What an Antibody Needs to Hold the Basic Face of an Enterococcal mRNA Interferase

Our target is an mRNA interferase from Enterococcus, an enzyme that cuts messenger RNA; the chain shown may be one domain of it: MVRQGDILFIDLNPTKGNEMAKKRPCVVVSNDYYNKSFNTVLVMPISSSKKYLEEKFVRSNAFQTVTETQKSKVQGTILCQHIRSVDLLHRSNLEVVDTVTAEMKERLSEITKYFF

The binder is an antibody Fv, a heavy-chain and a light-chain variable domain, and its starting sequence is: VH: EVQLQESGPSLVKPSQTLSLTCSVTGDSVEYQVWSWIRKFPGNKLEYMGYITYEGEKGYHPSLKSRISITRDTSKNQYYLQLNSVTTEDTATYYCASGNLIVWGAGTTVTVSS VL: DIVLTQSPATLSVTPGDSVSLSCRASQSVRNYLHWYQQKSHESPRLLIKYASTLMSGIPSRFSGSGSGTDFTLSINSVETEDFGMYFCQQNYSELPTFGGGTKLEIK

Backbone model:
């Protein structure tokens, strides 16, 4: 069972237009009750591109730089505006590879409130 | 625990292609950005290039025309290919994680006739 | 690419001395500046990440400071195992770069 803050590699294909594509790490942002209750979870993709270290992106809550994770395996920028519902069973091998810090988990929860 | 091990020839002739393999254990090669670095005689380090978890590649500008970094997820390995080597390519070659925390032991490659 | 200039090239010291190593970047790297130690016949070892964060298992006599373009690695009371090469490395730009190194050697 995946938990809020878990990171899995998820195949986001197929996509259209400006949607984030490819197999990439994604952080689960839906809470544990939601994840247990439904067959899909809400995720935010992570990008390895260093363009997101530029000041204009760092100032925006939609771009969350990941410098630390529980297992130190995943780095990059969480693209919060690309939040997506996914079926983990059919888009991943269900392997949790890392987890964000408690601080980042709380921050992502607060950020989702700004979208709604 | 992630471990990296370089393998390949210790001697390569000028104009040939240098091919090195990095074997990854304790993690999937798909999960991370992976790097190749070399250390020249005289202790200068050069970052050669990377392959990202998305499959994107970036190379040092001076190597761009002759370098290739690839990976094979079924073997859990990633590779360096450096074409048209000269004696200036004599160095110790390291594979490393993209955050440069985990390094292989290094393999010394001499380019000589 | 971002050039990192380390100075001095060599420091000759007696164990017990305190030292500072300089790294200057050609443009701002914010705090994406890291310090490595490399002893003979070993792979580089990360000492300090993000300018000032000491890695687990690294003695507290090591410290880092700075941001932007000017960075310092300090070793308080050098011990015999500290001799070797020290490199700074930036991971801010698409292509990471290393400084030229400072050799810490026994006087």
């Amino acid at each position: 069972m995946v938990r809020q803050g878990d990171i899995l590699f998820i195949d986001l294909n197929p996509t259209k237009g400006n949607e984030m594509a490819k197999k990439r790490p994604c952080v689960v942002v839906s809470n544990d009750y939601y994840n247990k209750s439904f067959n899909t979870v809400l995720v935010m993709p992570i990008s390895s591109s260093k363009k997101y270290l530029e000041e204009k992106f760092v100032r925006s809550n939609a771009f969350q730089t990941v410098t630390e994770t529980q297992k130190s395996k995943v780095q990059g920028t969480i693209l919060c505006q690309h939040i997506r519902s996914v079926d983990l069973l059919h888009r991943s091998n269900l392997e949790v590879v890392d987890t964000v810090t408690a601080e980042m988990k709380e921050r992502l929860s607060e950020i989702t409130k700004y979208f709604f | 625990e992630v471990q990296l091990q370089e393998s390949g020839p210790s001697l390569v002739k000028p104009s040939q292609t240098l091919s090195l393999t990095c074997s990854v254990t304790g993690d999937s090669v798909e999960y991370q950005v992976w790097s190749w670095i070399r250390k020249f005689p005289g202790n200068k380090l050069e970052y050669m290039g990377y392959i990202t978890y998305e499959g994107e590649k970036g190379y040092h500008p001076s190597l761009k025309s002759r370098i290739s970094i690839t990976r094979d997820t079924s073997k859990n390995q990633y590779y360096l290919q450096l074409n048209s080597v000269t004696t200036e390519d004599t160095a110790t070659y390291y594979c490393a994680s993209g955050n440069l925390i985990v390094w292989g032991a290094g393999t010394t490659v001499t380019v000589s006739s | 690419d971002i050039v990192l200039t380390q100075s001095p090239a060599t420091l000759s010291v007696t164990p017990g001395d305190s030292v500072s190593l300089s790294c200057r970047a050609s443009q701002s790297v914010r705090n994406y500046l890291h310090w490595y130690q490399q002893k003979s016949h070993e792979s580089p070892r990360l000492l300090i990440k993000y300018a000032s964060t000491l890695m687990s298992g690294i003695p507290s006599r090591f410290s880092g400071s700075g941001s932007g373009t000017d960075f310092t690695l300090s070793i308080n009371s050098v011990e015999t195992e500290d001799f070797g090469m020290y490199f700074c490395q930036q991971n801010y730009s698409e292509l990471p770069t290393f400084g030229g190194g400072t050799k810490l050697e026994i006087k």

Everything here, structures and outcomes alike, is a model's prediction and not a laboratory measurement. Residues are numbered sequentially along each chain.

What does the site look like? It is rich in positive charge: target K22, K23 and R24 sit together, with K50 and K73 nearby. Between them lie greasy or flat surfaces, such as target F9, P25, L53 and V97, and a few polar residues, such as target S48, Q75 and E95. The heavy-chain covers most of this with its first two loops. Heavy-chain E30, E54 and E56 form salt bridges with target K23, R24 and K22, while heavy-chain Y31 and Y53 lie against target F9. The light-chain works around target K50 and L53. Each design below mutates the template, meaning the best design so far.

We begin in the third light-chain loop, where N91 hydrogen-bonds to target K50 and P96 lies at the edge of the same lysine. What happens with N91D and P96L together? The design ranks far lower, and the template stays. The model no longer places either residue confidently, so the contacts cannot say why. An acid near a lysine sounds attractive, yet this pair is strongly disfavored, and we cannot tell which mutation is responsible.

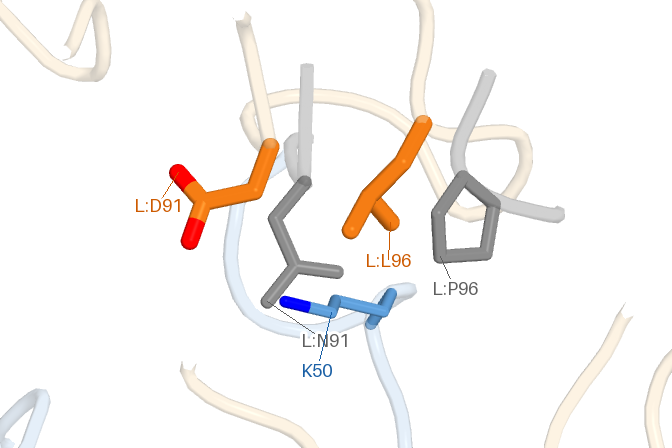
Light-chain N91D with P96L, beside target K50; old side chain gray, new one orange, target blue. The close-ups each come from a single predicted structure, whose polar contacts are dashed; the description keeps to bonds found in a majority of the models.

What does heavy-chain E30, in the first loop, contribute through its salt bridge with target K23? Test it with E30T. This single mutation is strongly disfavored by the calculation, so E30 remains. Threonine carries no charge, and it only grazes target F9. Heavy-chain Y53 and E54 also lose hydrogen bonds, to the backbones of target Q75 and S48. A new hydrogen bond from heavy-chain N99 to the backbone of target S72 does not make up the difference. The likely reason is the lost charge pairing.

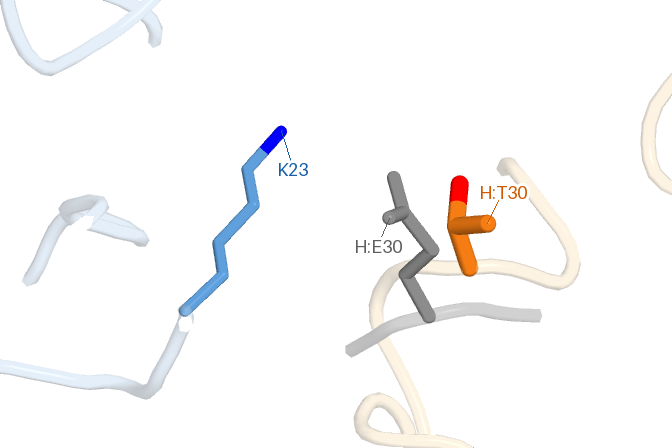
Heavy-chain E30T, beside target K23.

Next door, heavy-chain Y31 packs against target F9, E95 and V97 and hydrogen-bonds to E95, while G26 sits near target K73. Could a lysine at 31 pair with that glutamate, if G26P comes along with Y31K? The predicted affinity is far lower, and the template is kept. Neither new residue has a confident position. Lysine lacks tyrosine's aromatic ring, which may matter on so greasy a patch, but G26P could equally be at fault.

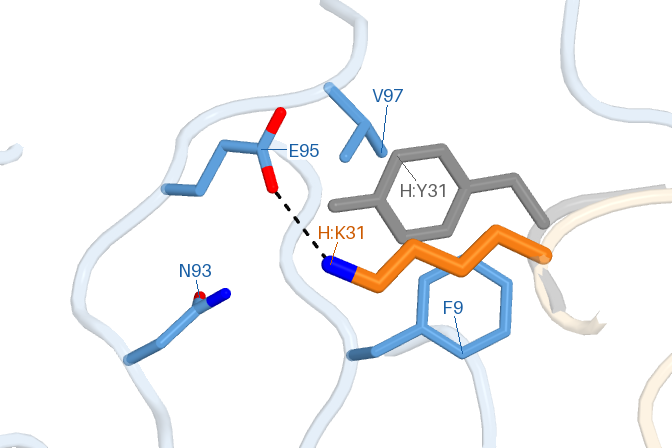
Heavy-chain Y31K, beside target F9, N93, E95 and V97.

Back on the light-chain, the R30 side chain hydrogen-bonds to the backbone of target L53 and packs on target V58, and E94 lies close to target K50 without firm contact. How does the pair R30Y and E94L fare? It ranks far lower and is set aside. The interface cannot be read with confidence. E94L does remove a negative charge from the neighborhood of a lysine, a plausible cost, but the two mutations are not separated.

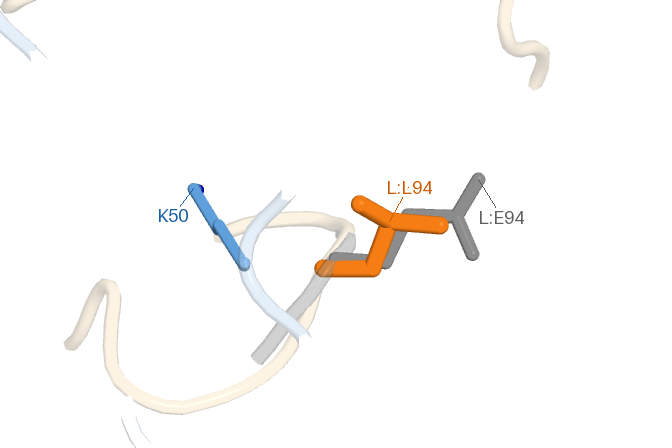
Light-chain E94L, laid onto the earlier design's pose, beside target K50.

Now the second heavy-chain loop, where E56 forms a salt bridge with target K22. Does the length of the acid matter? E56D keeps the charge and shortens the side chain by one carbon. The design ranks higher, and D56 joins the template. The salt bridge with K22 is still there, so the contact list shows what is preserved rather than what improves. Perhaps the shorter acid simply fits this spot better.

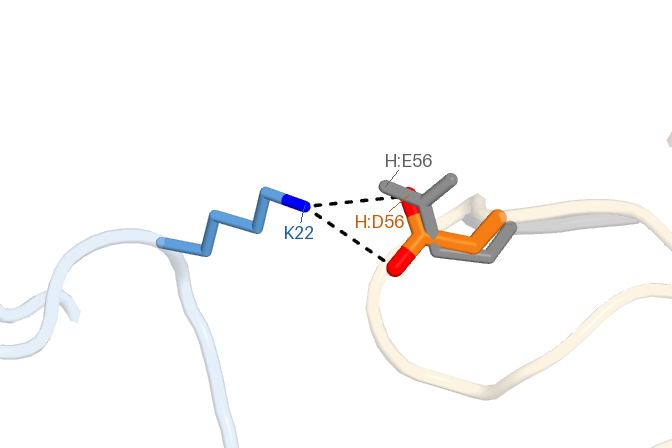
Heavy-chain E56D, beside target K22.

Light-chain Y32, in the first loop, packs on target L53. Can a small polar residue stand in for it, as in Y32N? Predicted affinity is lower, though not drastically, and Y32 stays. Asparagine hardly reaches L53, and the packing of heavy-chain N99 on target Q75 disappears too. The simplest inference is that a leucine surface prefers a large aromatic partner to a small amide.

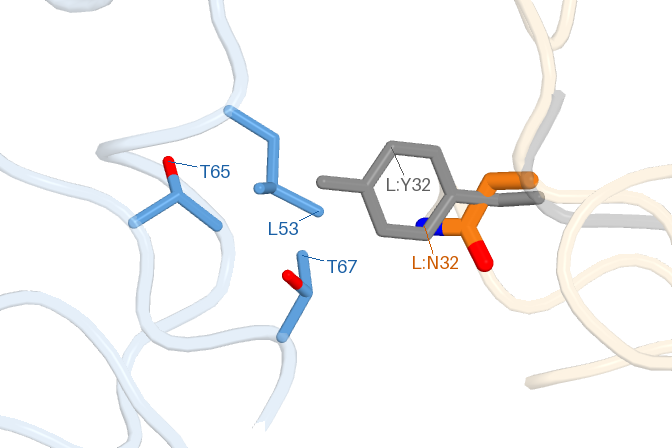
Light-chain Y32N, beside target L53, T65 and T67.

Two more light-chain tyrosines touch the target: Y50 packs on target T67, and Y92 packs on target L53. What if they become histidine and glutamate, Y50H with Y92E? The calculation disfavors this strongly, and both tyrosines remain. No reliable placement comes back for either replacement. A charged glutamate is a poor match for target L53, which may be part of the story, but Y50H is present as well.

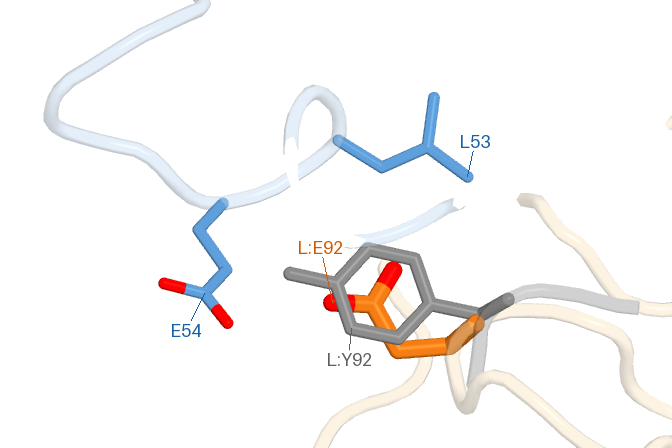
Light-chain Y92E, laid onto the earlier design's pose, beside target L53 and E54.

Heavy-chain E54 is the busiest residue in its loop: it packs on target R24, forms a salt bridge with it, and hydrogen-bonds to both the side chain and the backbone of target S48. What follows from E54T, made together with light-chain E94Y? The design ranks far lower, and the template is unchanged. The modelled positions are too uncertain to compare contacts. Threonine cannot supply the negative charge that R24 pairs with, a reasonable suspicion, though E94Y shares the blame.

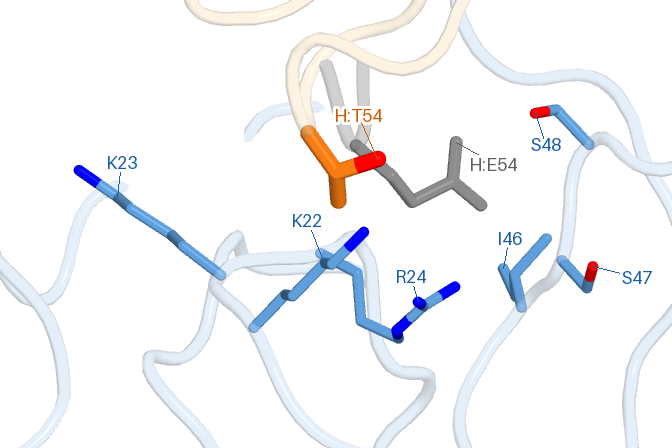
Heavy-chain E54T, beside target K22, K23, R24, I46, S47 and S48.

Suppose the same loop is made greasier, with heavy-chain Y53L and D56W. Y53 packs on target F9, P25 and S48 and hydrogen-bonds to the backbones of S48 and Q75; D56 holds target K22. Predicted affinity falls far below the template's, so neither mutation is kept. Neither residue is placed confidently. Leucine can offer grease but no side-chain hydrogen bond, and tryptophan has no charge for K22. Either loss could hurt; the pair does not say which.

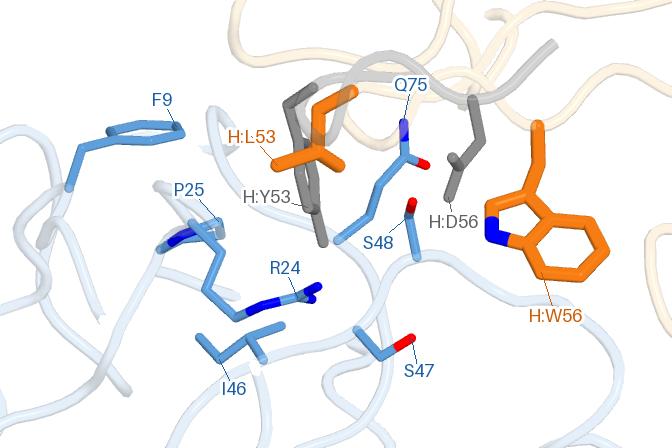
Heavy-chain Y53L and D56W, beside target F9, R24, P25, I46, S47, S48 and Q75.

Return to light-chain E94, now by itself. What does E94Q do beside target K50? It ranks about level with the template, which is retained. Here is a useful puzzle: glutamine packs on K50 and its side chain hydrogen-bonds to the lysine's backbone, contacts the glutamate lacks. Against that, the negative charge is gone, and heavy-chain N99 no longer packs on target Q75. Gains and losses may roughly cancel.

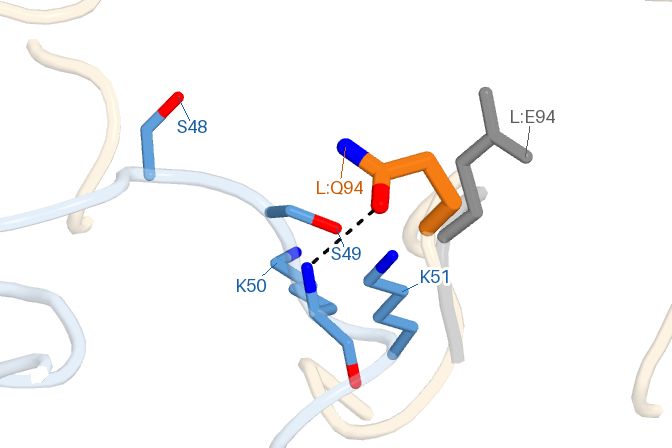
Light-chain E94Q, beside target S48, S49, K50 and K51.

Is an aromatic ring essential at light-chain 92, or will another greasy side chain do? Y92L is tried along with E94D, which keeps the acid but shortens it. The pair is favored by the calculation, and both mutations enter the template. L92 still packs on target L53, and D94 remains only loosely near target K50. Leucine against leucine is a sensible hydrophobic match, but the improvement belongs to the pair.

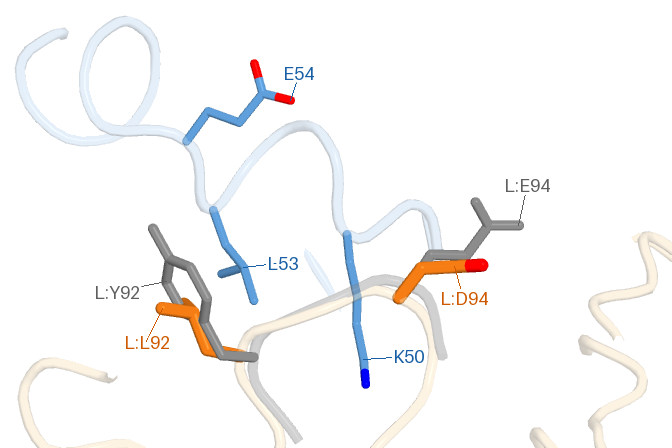
Light-chain Y92L and E94D, beside target K50, L53 and E54.

What if heavy-chain E54 becomes a rigid proline, E54P, while light-chain L92 is trimmed to valine, L92V? This design ranks far lower, leaving E54 and L92 in place. Once again the interface is not confidently modelled. Proline has no charge to offer target R24 and no polar side chain for S48, which probably counts against it. Valine is still greasy but smaller, and its own effect stays unknown.

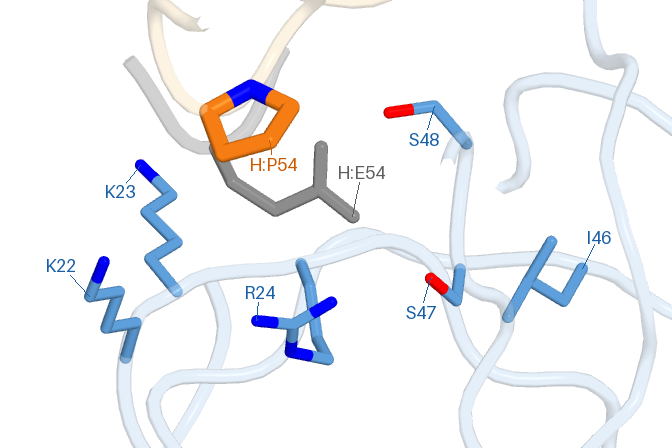
Heavy-chain E54P, beside target K22, K23, R24, I46, S47 and S48.

Can mutations away from the contact surface matter? Heavy-chain W34 and I101 have no steady contact with the target, and W34R and I101E replace them with charged residues. The design ranks higher, and both are carried forward. Neither new residue touches the target either. Heavy-chain E54 now also packs on target S48, but the contacts do not really explain the gain, and the two mutations are not tested apart.

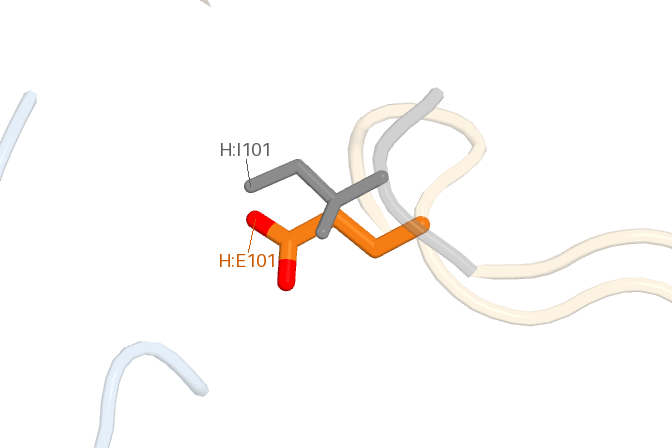
Heavy-chain I101E, with no target residue close enough to be drawn.

Consider heavy-chain E30T on this newer template, joined by light-chain N91G. N91 now hydrogen-bonds to target K50 through its backbone. Does the combination hold? It is strongly disfavored, and the template stands. G91 keeps that backbone hydrogen bond, whereas T30 loses the salt bridge with target K23, and heavy-chain Y53 and E54 give up contacts with S47 and S48. This agrees with the earlier result for E30T alone, though N91G may add some harm.

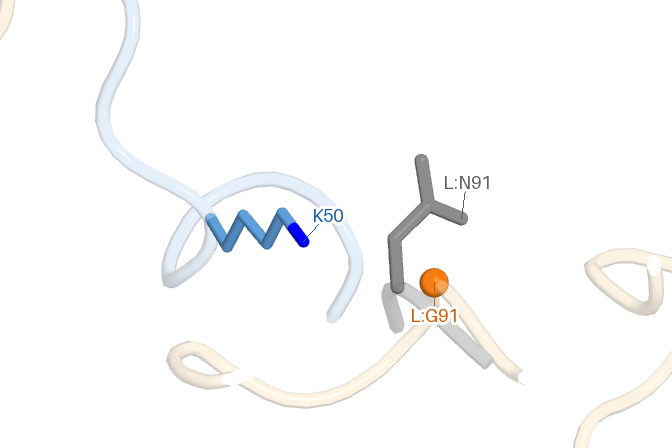
Light-chain N91G, beside target K50.

How would bulk and grease do at two polar positions, heavy-chain D56L and light-chain S93W? The design ranks far lower, so D56 and S93 are kept. L56 packs on target S49 but cannot pair with the charge of K22, and W93 loses the backbone hydrogen bond that S93 makes to target K50. New hydrogen bonds from heavy-chain Q32 and T52 do not rescue it. Both losses are plausible causes, and they cannot be separated.

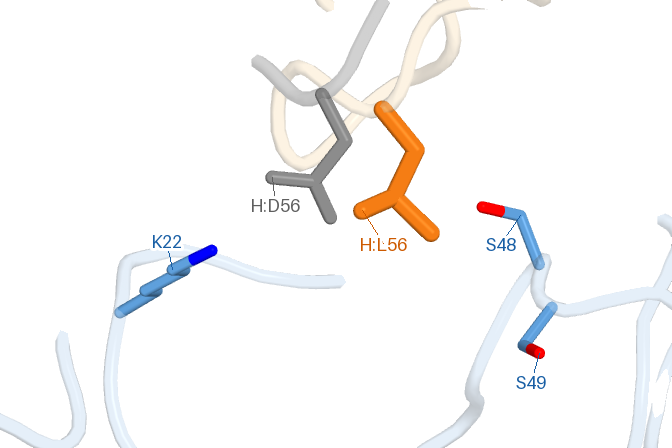
Heavy-chain D56L, beside target K22, S48 and S49.

Heavy-chain T52 packs on target S48, and V33 nearby has no steady contact. What comes of T52A with V33I, one side chain smaller and one larger? Predicted affinity is higher, and both mutations are adopted. A52 hardly meets S48, and I33 just brushes S48 and Q75, while heavy-chain Q32 gains a hydrogen bond to the backbone of target K73. That gain may help, but the credit belongs to the pair.

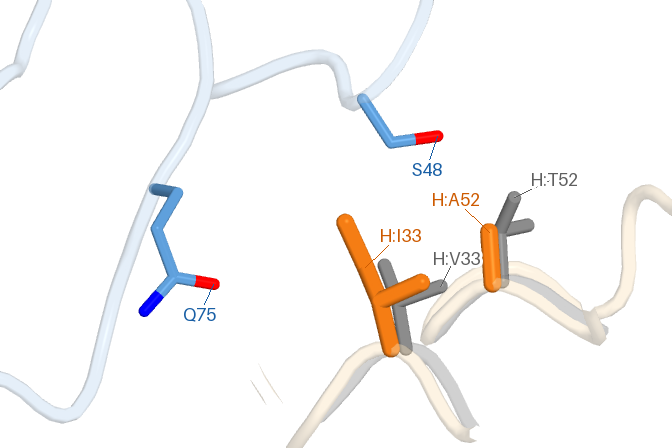
Heavy-chain T52A and V33I, beside target S48 and Q75.

If alanine serves at heavy-chain 52, would a larger greasy residue serve as well? A52I asks this alone. It ranks far lower, and A52 remains. Isoleucine gains no real contact with target S48, while heavy-chain Y53 loses its packing on S47 and its hydrogen bond to the S48 backbone, and Q32 loses its bond to K73. A new salt bridge from heavy-chain D27 to K73 does not compensate. Extra bulk probably disturbs the neighbors.

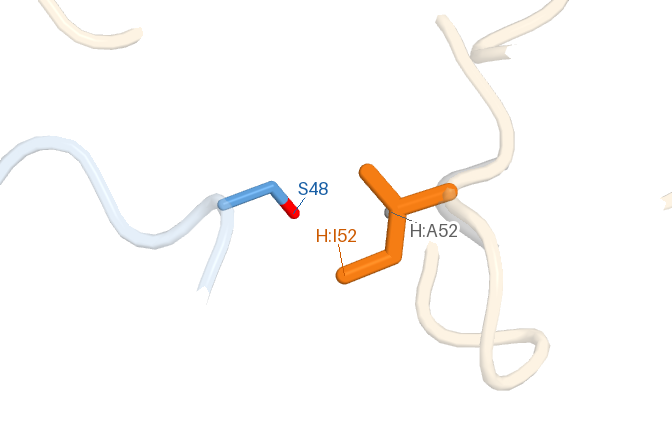
Heavy-chain A52I, beside target S48.

The best design is therefore the template carrying heavy-chain V33I, W34R, T52A, E56D and I101E and light-chain Y92L and E94D. It ranks far higher than the start, with a confidently predicted interface: VH: EVQLQESGPSLVKPSQTLSLTCSVTGDSVEYQIRSWIRKFPGNKLEYMGYIAYEGDKGYHPSLKSRISITRDTSKNQYYLQLNSVTTEDTATYYCASGNLEVWGAGTTVTVSS VL: DIVLTQSPATLSVTPGDSVSLSCRASQSVRNYLHWYQQKSHESPRLLIKYASTLMSGIPSRFSGSGSGTDFTLSINSVETEDFGMYFCQQNLSDLPTFGGGTKLEIK

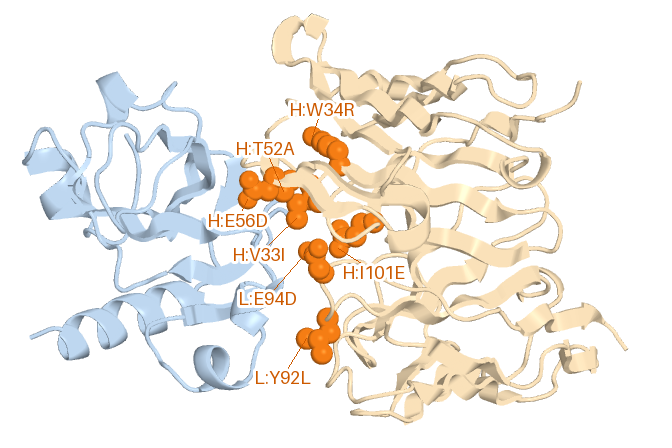
The whole final complex, target pale blue and binder pale orange, with side chains that differ from the start as orange spheres.

So what does this target want from a binder? Above all, the predictions favor negative charge facing its basic cluster. Heavy-chain E30 should stay acidic for target K23, the clearest case, since E30T fails alone. At heavy-chain 56, aspartate is preferred to glutamate for K22, and the designs with leucine or tryptophan there do badly, though always with a partner mutation. Heavy-chain E54 looks equally valuable for R24 and S48, but its replacements were never tested alone.

The greasy patches call for a different chemistry. Heavy-chain Y31 and Y53 combine an aromatic ring with hydrogen bonds, and keeping them is the cautious choice. Light-chain Y32 suits target L53 better than asparagine does, and leucine is acceptable at light-chain 92, at least alongside D94. Around target K50, the backbone hydrogen bonds of light-chain N91 and S93 are worth preserving, and a short acid at 94 is compatible with the best design.

What should we avoid? Losing acids opposite the lysines and arginine, putting charge against L53, and adding bulk at heavy-chain 52, where alanine is favored over isoleucine. And we should stay modest: a new contact does not guarantee a higher rank, and the gain from W34R with I101E comes without any direct contact to explain it.